# Exploring a minibinder against a PTS EIIA domain

The target is a PTS EIIA type-4 domain-containing protein from Coriobacteriales.

Target sequence: MNILLVSHGKLCEGVLDAYKMLFADAPNVSALSLTNDGVEDFRVRLDERLAALDGQGPILVMADLLGGTPYNEVYARLLEDPSRLRLVCGLNLPMLIEAGVMASATDDIDAVVQTAVSAGASGVCGAELPQEDGPEEEEDLF

Starting binder: SNEEKVRIFYGVGVRLIRALKEADEPDDPEIAEKILDVFEEKKLLTEEKLEKLRKLYRKLFFN

Folding the sequences together gives this model.
């Protein structure tokens, strides 16, 4: 199974770089950035990349932003041939870590999609704030 | 560091194995075992943590 990361600018390259710091041997994960060269350049490079990955198992694409150009161009290809690939958005490092492990263990792309969505959502949190406790000395006096 | 990677992937392993058990699909035990094999092959866990994860797998899927 192959994972392709797509984003506005170098976001996906940064996520891939961080992933490889933790999971060093990941030849099945690659990135494709939308650059200032515009949408038509992205379309050409996307079609070349998808063609290069064809016949190497299922393709899961992870986009940065729902409704952005990287997402929309991949979604158009999904609609043309729904057997070819799956697409998720909201790319973050937790999503890639857990989906990458699942993709190493199975070619069941729908299971990997479920993992990606769950991990991506669960990986977003606020830091737990310290609780303000009353003085214990007053409790101890009684 | 190696200790940080072990903490990350142990947490990932626990989450994935529990999620597979909750989904209760016919192929999920085989997927869980393959995850354990990947963790061993890639040396993502210590032997101690890998055995803890294997025990969790056996407990959830086979008692």

All structures and binding outcomes here are computer predictions, not measurements.

## Mutant 1

Problem: Briefly, what does Asp24→Gly/Ile31→Val/Glu40→Lys do to the binder's predicted binding?

Solution: Essentially nothing, so the starting design remains the current lead. In the binder's second helix, the smaller Val31 still reaches target Met102 and Thr106. Positions 24 and 40 make no lasting contact before or after.

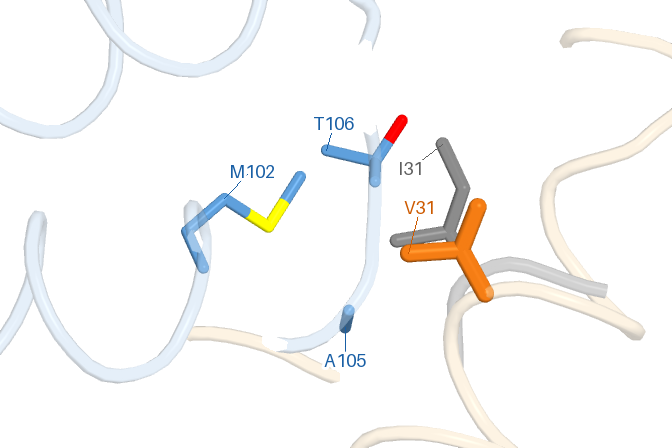
Ile31→Val beside target Met102, Ala105 and Thr106, with the old side chain gray, the new one orange and target residues blue. The close-ups each come from a single predicted structure, whose polar contacts are dashed; the text counts only contacts that most of the models share.

## Mutant 2

Problem: Would Phe9→Asn/Ile31→Leu/Lys34→Ile likely compromise the binder's hold?

Solution: Yes, the predicted hold weakens severely, and no reliable bound structure emerges. In the lead, first-helix Phe9 nestles against target Leu22, Phe23, Ile97 and Val101. Small, polar asparagine suits that greasy patch poorly, though the changes facing target Met102, Ala105 and Thr106 may also contribute.

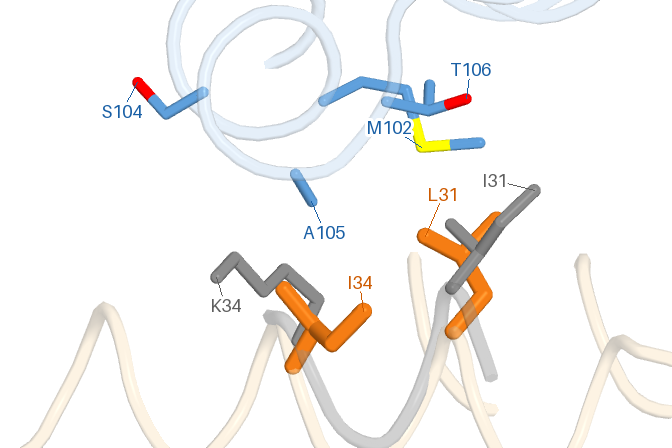
Ile31→Leu and Lys34→Ile with target Met102, Ser104, Ala105 and Thr106.

## Mutant 3

Problem: Gain, loss or no change from Leu16→Phe/Phe39→Arg/Lys42→Glu?

Solution: A large predicted loss, leaving the binder's placement uncertain. Each change is suspect. Phenylalanine adds bulk where Leu16 meets target Val101 and Met102, arginine brings charge where Phe39 touches Val101, and glutamate could repel target Asp25, the salt-bridge partner of Lys42.

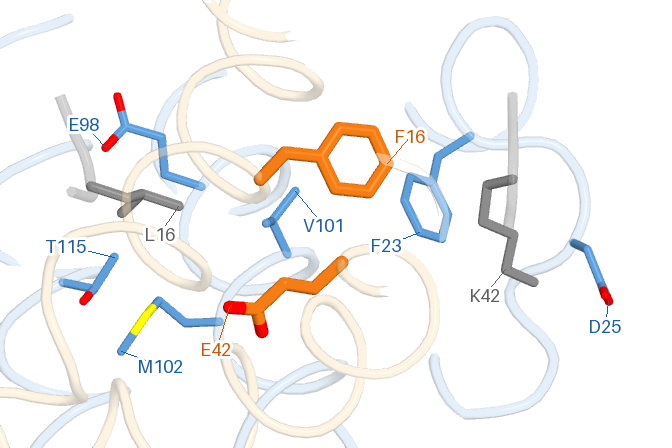
Leu16→Phe and Lys42→Glu overlaid on the earlier pose, near target Phe23, Asp25, Val101 and Met102.

## Mutant 4

Problem: Suppose someone swapped in Lys5→Phe/Leu16→Trp/Val38→Ser/Phe39→Tyr. Would that be an upgrade?

Solution: No, a steep predicted downgrade, with no dependable docking. Phe5 gives up the lysine that hydrogen-bonds to the backbone of target Met21, and Ser38 offers target Phe23 less nonpolar surface. Trp16 and Tyr39 may fit poorly against target Val101, but the effects cannot be separated.

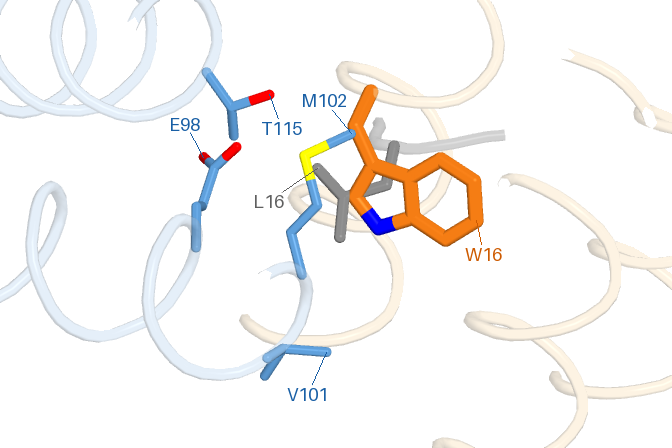
Leu16→Trp with target Glu98, Val101, Met102 and Thr115.

## Mutant 5

Problem: Suppose Ile31→Val/Val38→Phe/Phe39→Leu were introduced. What would happen to binding?

Solution: Probably little change, so the lead stands. In the second helix, Phe38 keeps target Phe23 and Ser104 and extends to Val101, which Leu39 no longer reaches. The ring may be standing in for its lost neighbor. Val31 adds target Ala105, while binder Lys42 loses touch with target Phe23.

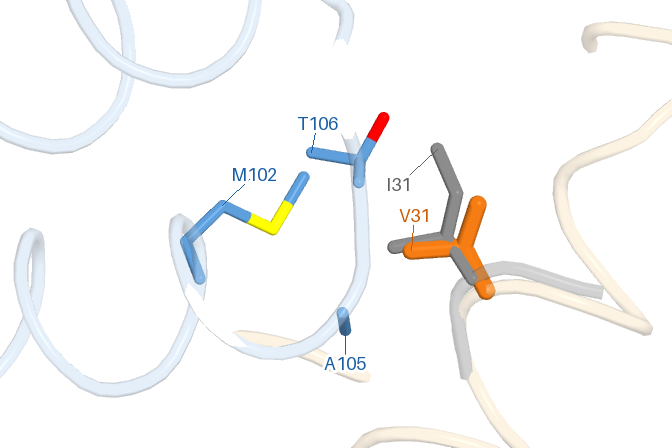
Ile31→Val with target Met102, Ala105 and Thr106.

## Mutant 6

Problem: What's the binding verdict on Phe9→Tyr/Ile35→Val/Val38→Ile/Leu44→Arg?

Solution: Unfavorable, with weaker predicted binding. Tyr9 hydrogen-bonds to the backbone of target Leu22 but leaves Ile97 and Val101, while Ile38 shifts from target Phe23 toward Ala105. Val35 and the loop's Arg44 keep their predecessors' partners. The new hydrogen bond may not repay the lost nonpolar contact.

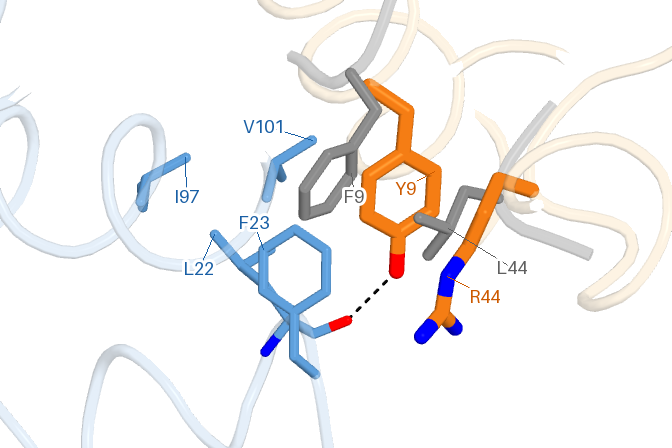
Phe9→Tyr and Leu44→Arg with target Leu22, Phe23, Ile97 and Val101.

## Mutant 7

Problem: Briefly, how does Val6→Thr/Gly11→Pro/Glu25→Lys/Leu36→Ile affect predicted binding?

Solution: It improves it, and this mutant becomes the current lead. Loop residue Glu25 had no stable partner, whereas Lys25 forms a salt bridge with target Asp108. That charge match is a plausible cause, although the other changes, which make no lasting target contact, could act through the binder's shape.

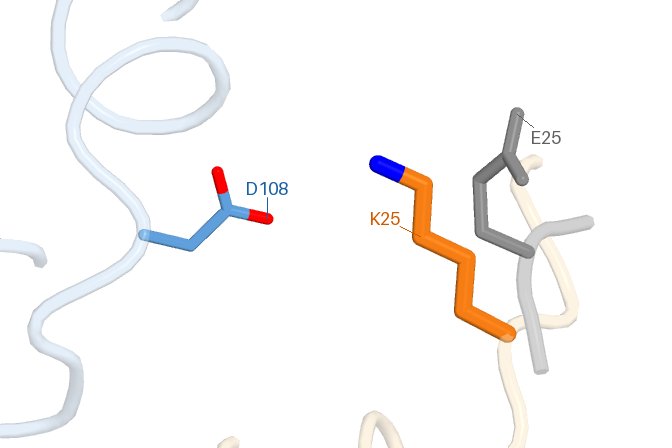
Binder Glu25→Lys with target Asp108.

## Mutant 8

Problem: Would Lys34→Tyr/Ile35→Tyr/Phe39→Leu likely loosen the binder's grip?

Solution: Yes, the predicted grip weakens sharply, and no trustworthy complex forms. In the lead, Lys34 rests against target Ala105, while Ile35 and Phe39 touch Val101. Adjacent tyrosines may crowd this target helix, and Leu39 lacks the Phe38 that accompanied it in mutant 5.

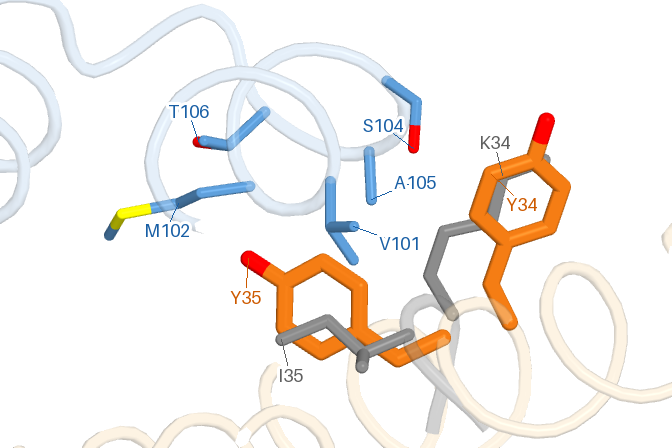
Lys34→Tyr and Ile35→Tyr with target Val101, Met102, Ser104, Ala105 and Thr106.

## Mutant 9

Problem: Is it gain, loss or no change for Val38→Phe/Phe39→Leu/Glu40→Lys?

Solution: A predicted loss. Phe38 adds target Val101 and Ser104 to its Phe23 contact, but Leu39 only grazes Val101 and binder Ile35 lets go of it. Lys40 has no lasting partner. The same 38/39 pair was tolerated in mutant 5, so its effect may depend on the surrounding sequence.

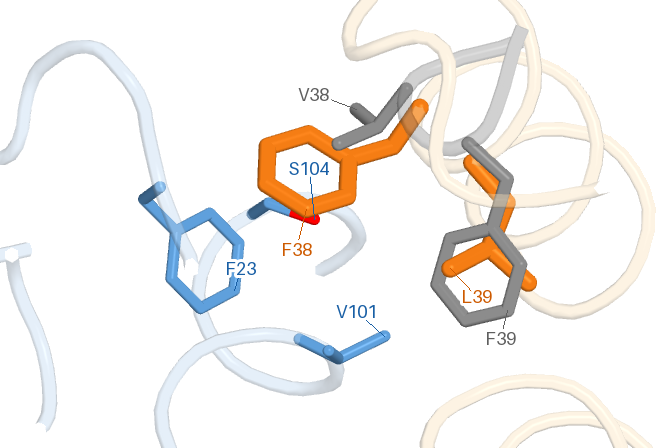
Val38→Phe and Phe39→Leu with target Phe23, Val101 and Ser104.

## Mutant 10

Problem: Would swapping in Lys5→Trp/Val12→Tyr/Leu16→Ile be an upgrade?

Solution: No, a major predicted downgrade, with no convincing bound arrangement. In the lead, these first-helix positions meet target Leu22 (Lys5), Glu98 (Val12), and Val101 and Met102 (Leu16). Large rings may prise the surfaces apart, and isoleucine branches differently from leucine.

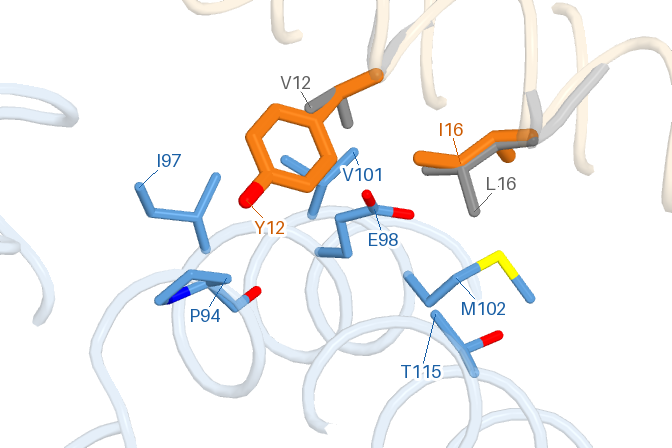
Val12→Tyr and Leu16→Ile overlaid on the earlier pose, near target Ile97, Glu98, Val101 and Met102.

## Mutant 11

Problem: If Phe9→Gly/Arg15→Ala/Leu16→Met/Lys25→Arg were introduced, what would happen to binding?

Solution: It would probably weaken greatly, and the binding mode is unresolved. Gly9 removes the ring from the target's hydrophobic patch, and Ala15 cannot keep the salt bridge to target Glu98. These losses could mask any effect of the milder Met16 and Arg25.

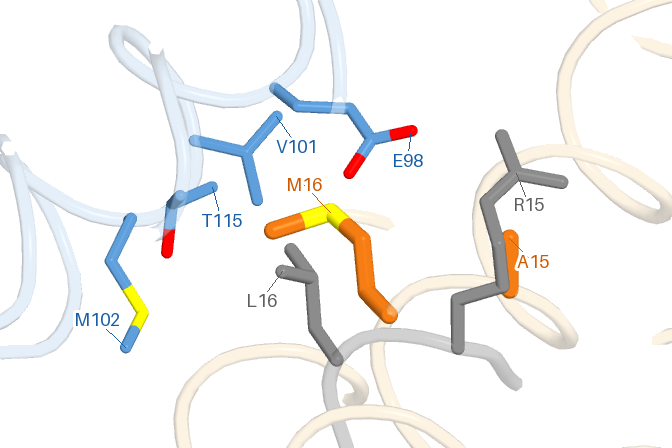
Arg15→Ala and Leu16→Met with target Glu98, Val101, Met102 and Thr115.

## Mutant 12

Problem: What's the verdict on Ile8→Arg/Arg15→Leu/Leu16→Met/Ile35→Glu?

Solution: Strongly unfavorable in the prediction, which cannot place the binder with confidence. Charges replace the nonpolar side chains touching target Leu22 (Ile8) and Val101 (Ile35), while Leu15 removes the charge paired with target Glu98. These mismatches probably add up, leaving the role of Met16 unclear.

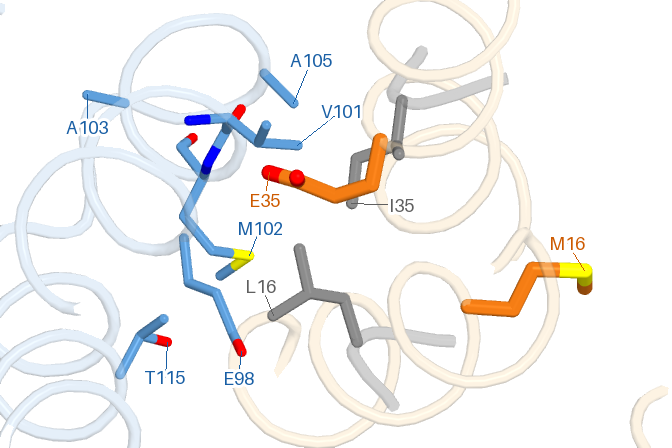
Leu16→Met and Ile35→Glu overlaid on the earlier pose, near target Glu98, Val101, Met102 and Ala105.

## Mutant 13

Problem: Briefly, what does Glu3→Ala/Asp24→Gly/Ile31→Val do to predicted binding?

Solution: It improves it, making this the current lead. The contacts do not explain why: Val31 touches target Ala105 and Thr106 just as Ile31 did, and positions 3 and 24 have no lasting partner. Shedding acidic residues might help against an acidic target, but Gly24 and Val31 also appeared in the neutral mutant 1.

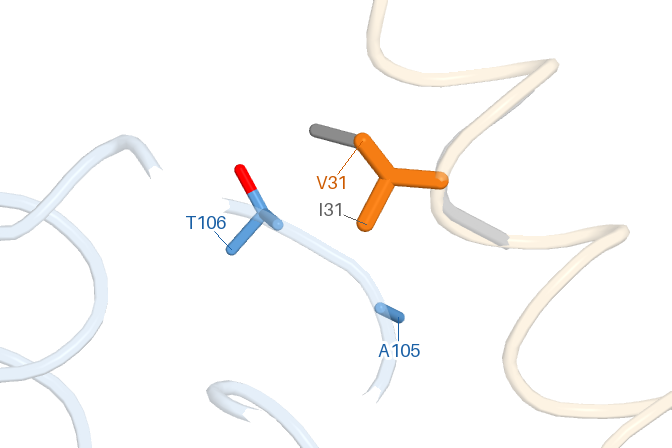
Ile31→Val with target Ala105 and Thr106.

## Mutant 14

Problem: Would Asn2→Arg/Glu33→Gln/Phe62→Asn likely compromise the binder's hold?

Solution: Unlikely; the hold probably stays the same, and the lead is kept. These positions, one in each binder helix, engage no target residue consistently before or after, which may explain their tolerance.

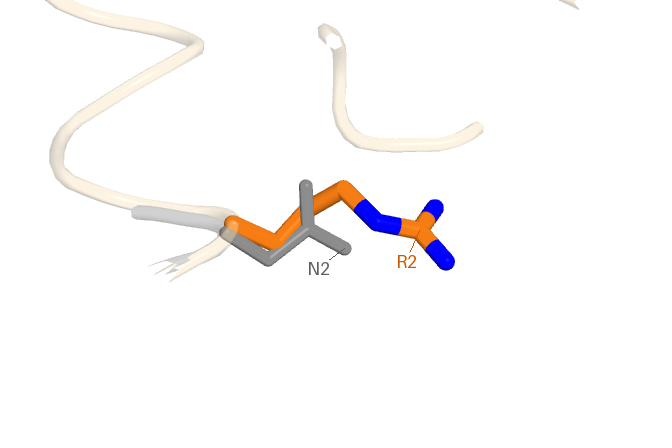
Asn2→Arg, with no target residue near enough to draw.

## Mutant 15

Problem: Gain, loss or no change from Phe9→Tyr/Val12→Thr/Arg15→Gln/Lys25→His?

Solution: A large predicted loss. Tyr9 keeps the hydrophobic patch this time and hydrogen-bonds to the backbone of target Leu22, while Thr12 still touches target Glu98. However, Gln15 reduces the Glu98 salt bridge to a hydrogen bond, and His25 loses target Asp108. The missing charge pairs are likely contributors.

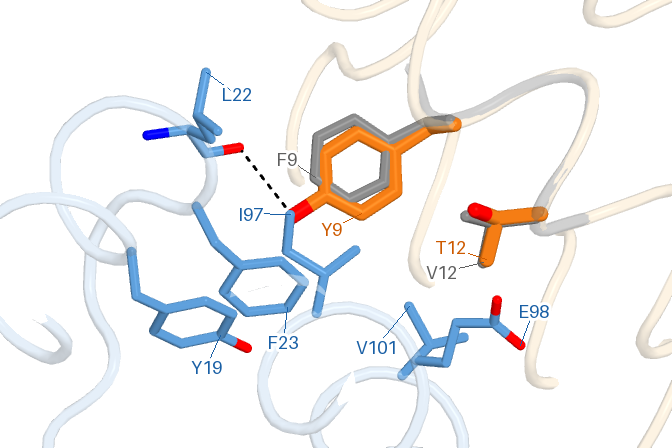
Phe9→Tyr and Val12→Thr with target Tyr19, Leu22, Phe23, Ile97, Glu98 and Val101.

## Mutant 16

Problem: Suppose someone swapped in Glu33→Gln/Lys55→Gln/Phe62→Asn. Would binding get an upgrade?

Solution: No, the prediction is more of a wash, and the lead stays. Position 33 in the second helix and positions 55 and 62 in the third make no lasting target contact, so their chemistry seems to matter little.

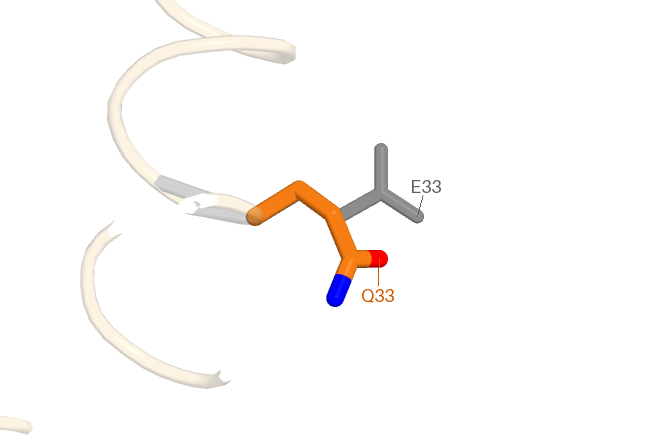
Glu33→Gln, with no target residue within drawing range.

## Mutant 17

Problem: Suppose Thr6→Val/Pro11→Gly/Lys25→Glu/Val31→Ile were introduced. How would binding respond?

Solution: It would probably weaken greatly. All of these restore starting residues. Glu25 breaks the salt bridge to target Asp108, Ile31 trades target Ala105 for Met102, and binder Val38 slips off target Phe23. This supports a role for Lys25 without isolating it from Thr6, Pro11 or Val31.

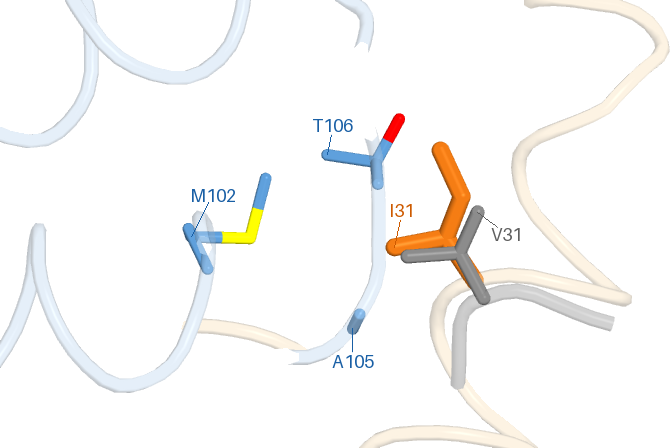
Val31→Ile with target Met102, Ala105 and Thr106.

## What the predictions favor

The best design is mutant 13, which also carries the changes of mutant 7 and is predicted to bind far better than the start.

Final binder: SNAEKTRIFYPVGVRLIRALKEAGKPDDPEVAEKIIDVFEEKKLLTEEKLEKLRKLYRKLFFN

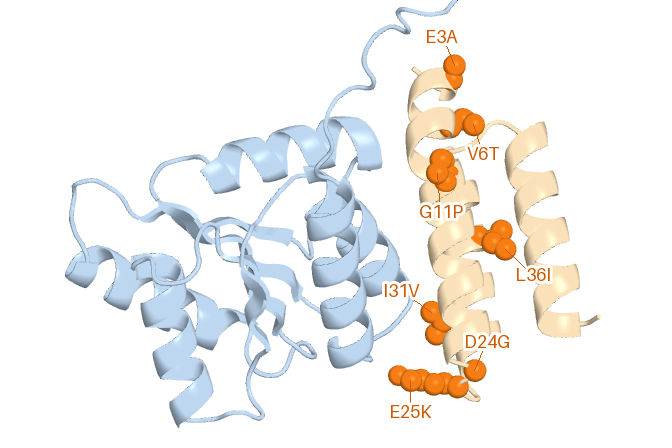
The final complex, with the target pale blue, the binder pale orange and side chains differing from the start as orange spheres.

The predictions favor a nonpolar center, with binder Phe9 against target Leu22, Phe23, Ile97 and Val101. Around it, binder Ile8 covers Leu22, Val38 and Leu44 cover Phe23, and Leu16, Ile35 and Phe39 cover Val101. Binder Leu20 meets Met102, and compact Val12 and Val31 sit against Glu98 and Ala105/Thr106, respectively.

At the rim, they favor positive side chains facing the target's acids: binder Arg15 with Glu98, Lys25 with Asp108 and Lys42 with Asp25. Binder positions 2, 33, 55 and 62 appear forgiving.

They argue against removing those charge pairs, putting charges on the nonpolar face, or placing bulky rings at binder positions 5, 12, 34 and 35. Every mutant replacing Phe9 or Leu16 is also predicted to bind worse, though changes always came in groups, so each residue's role remains an inference.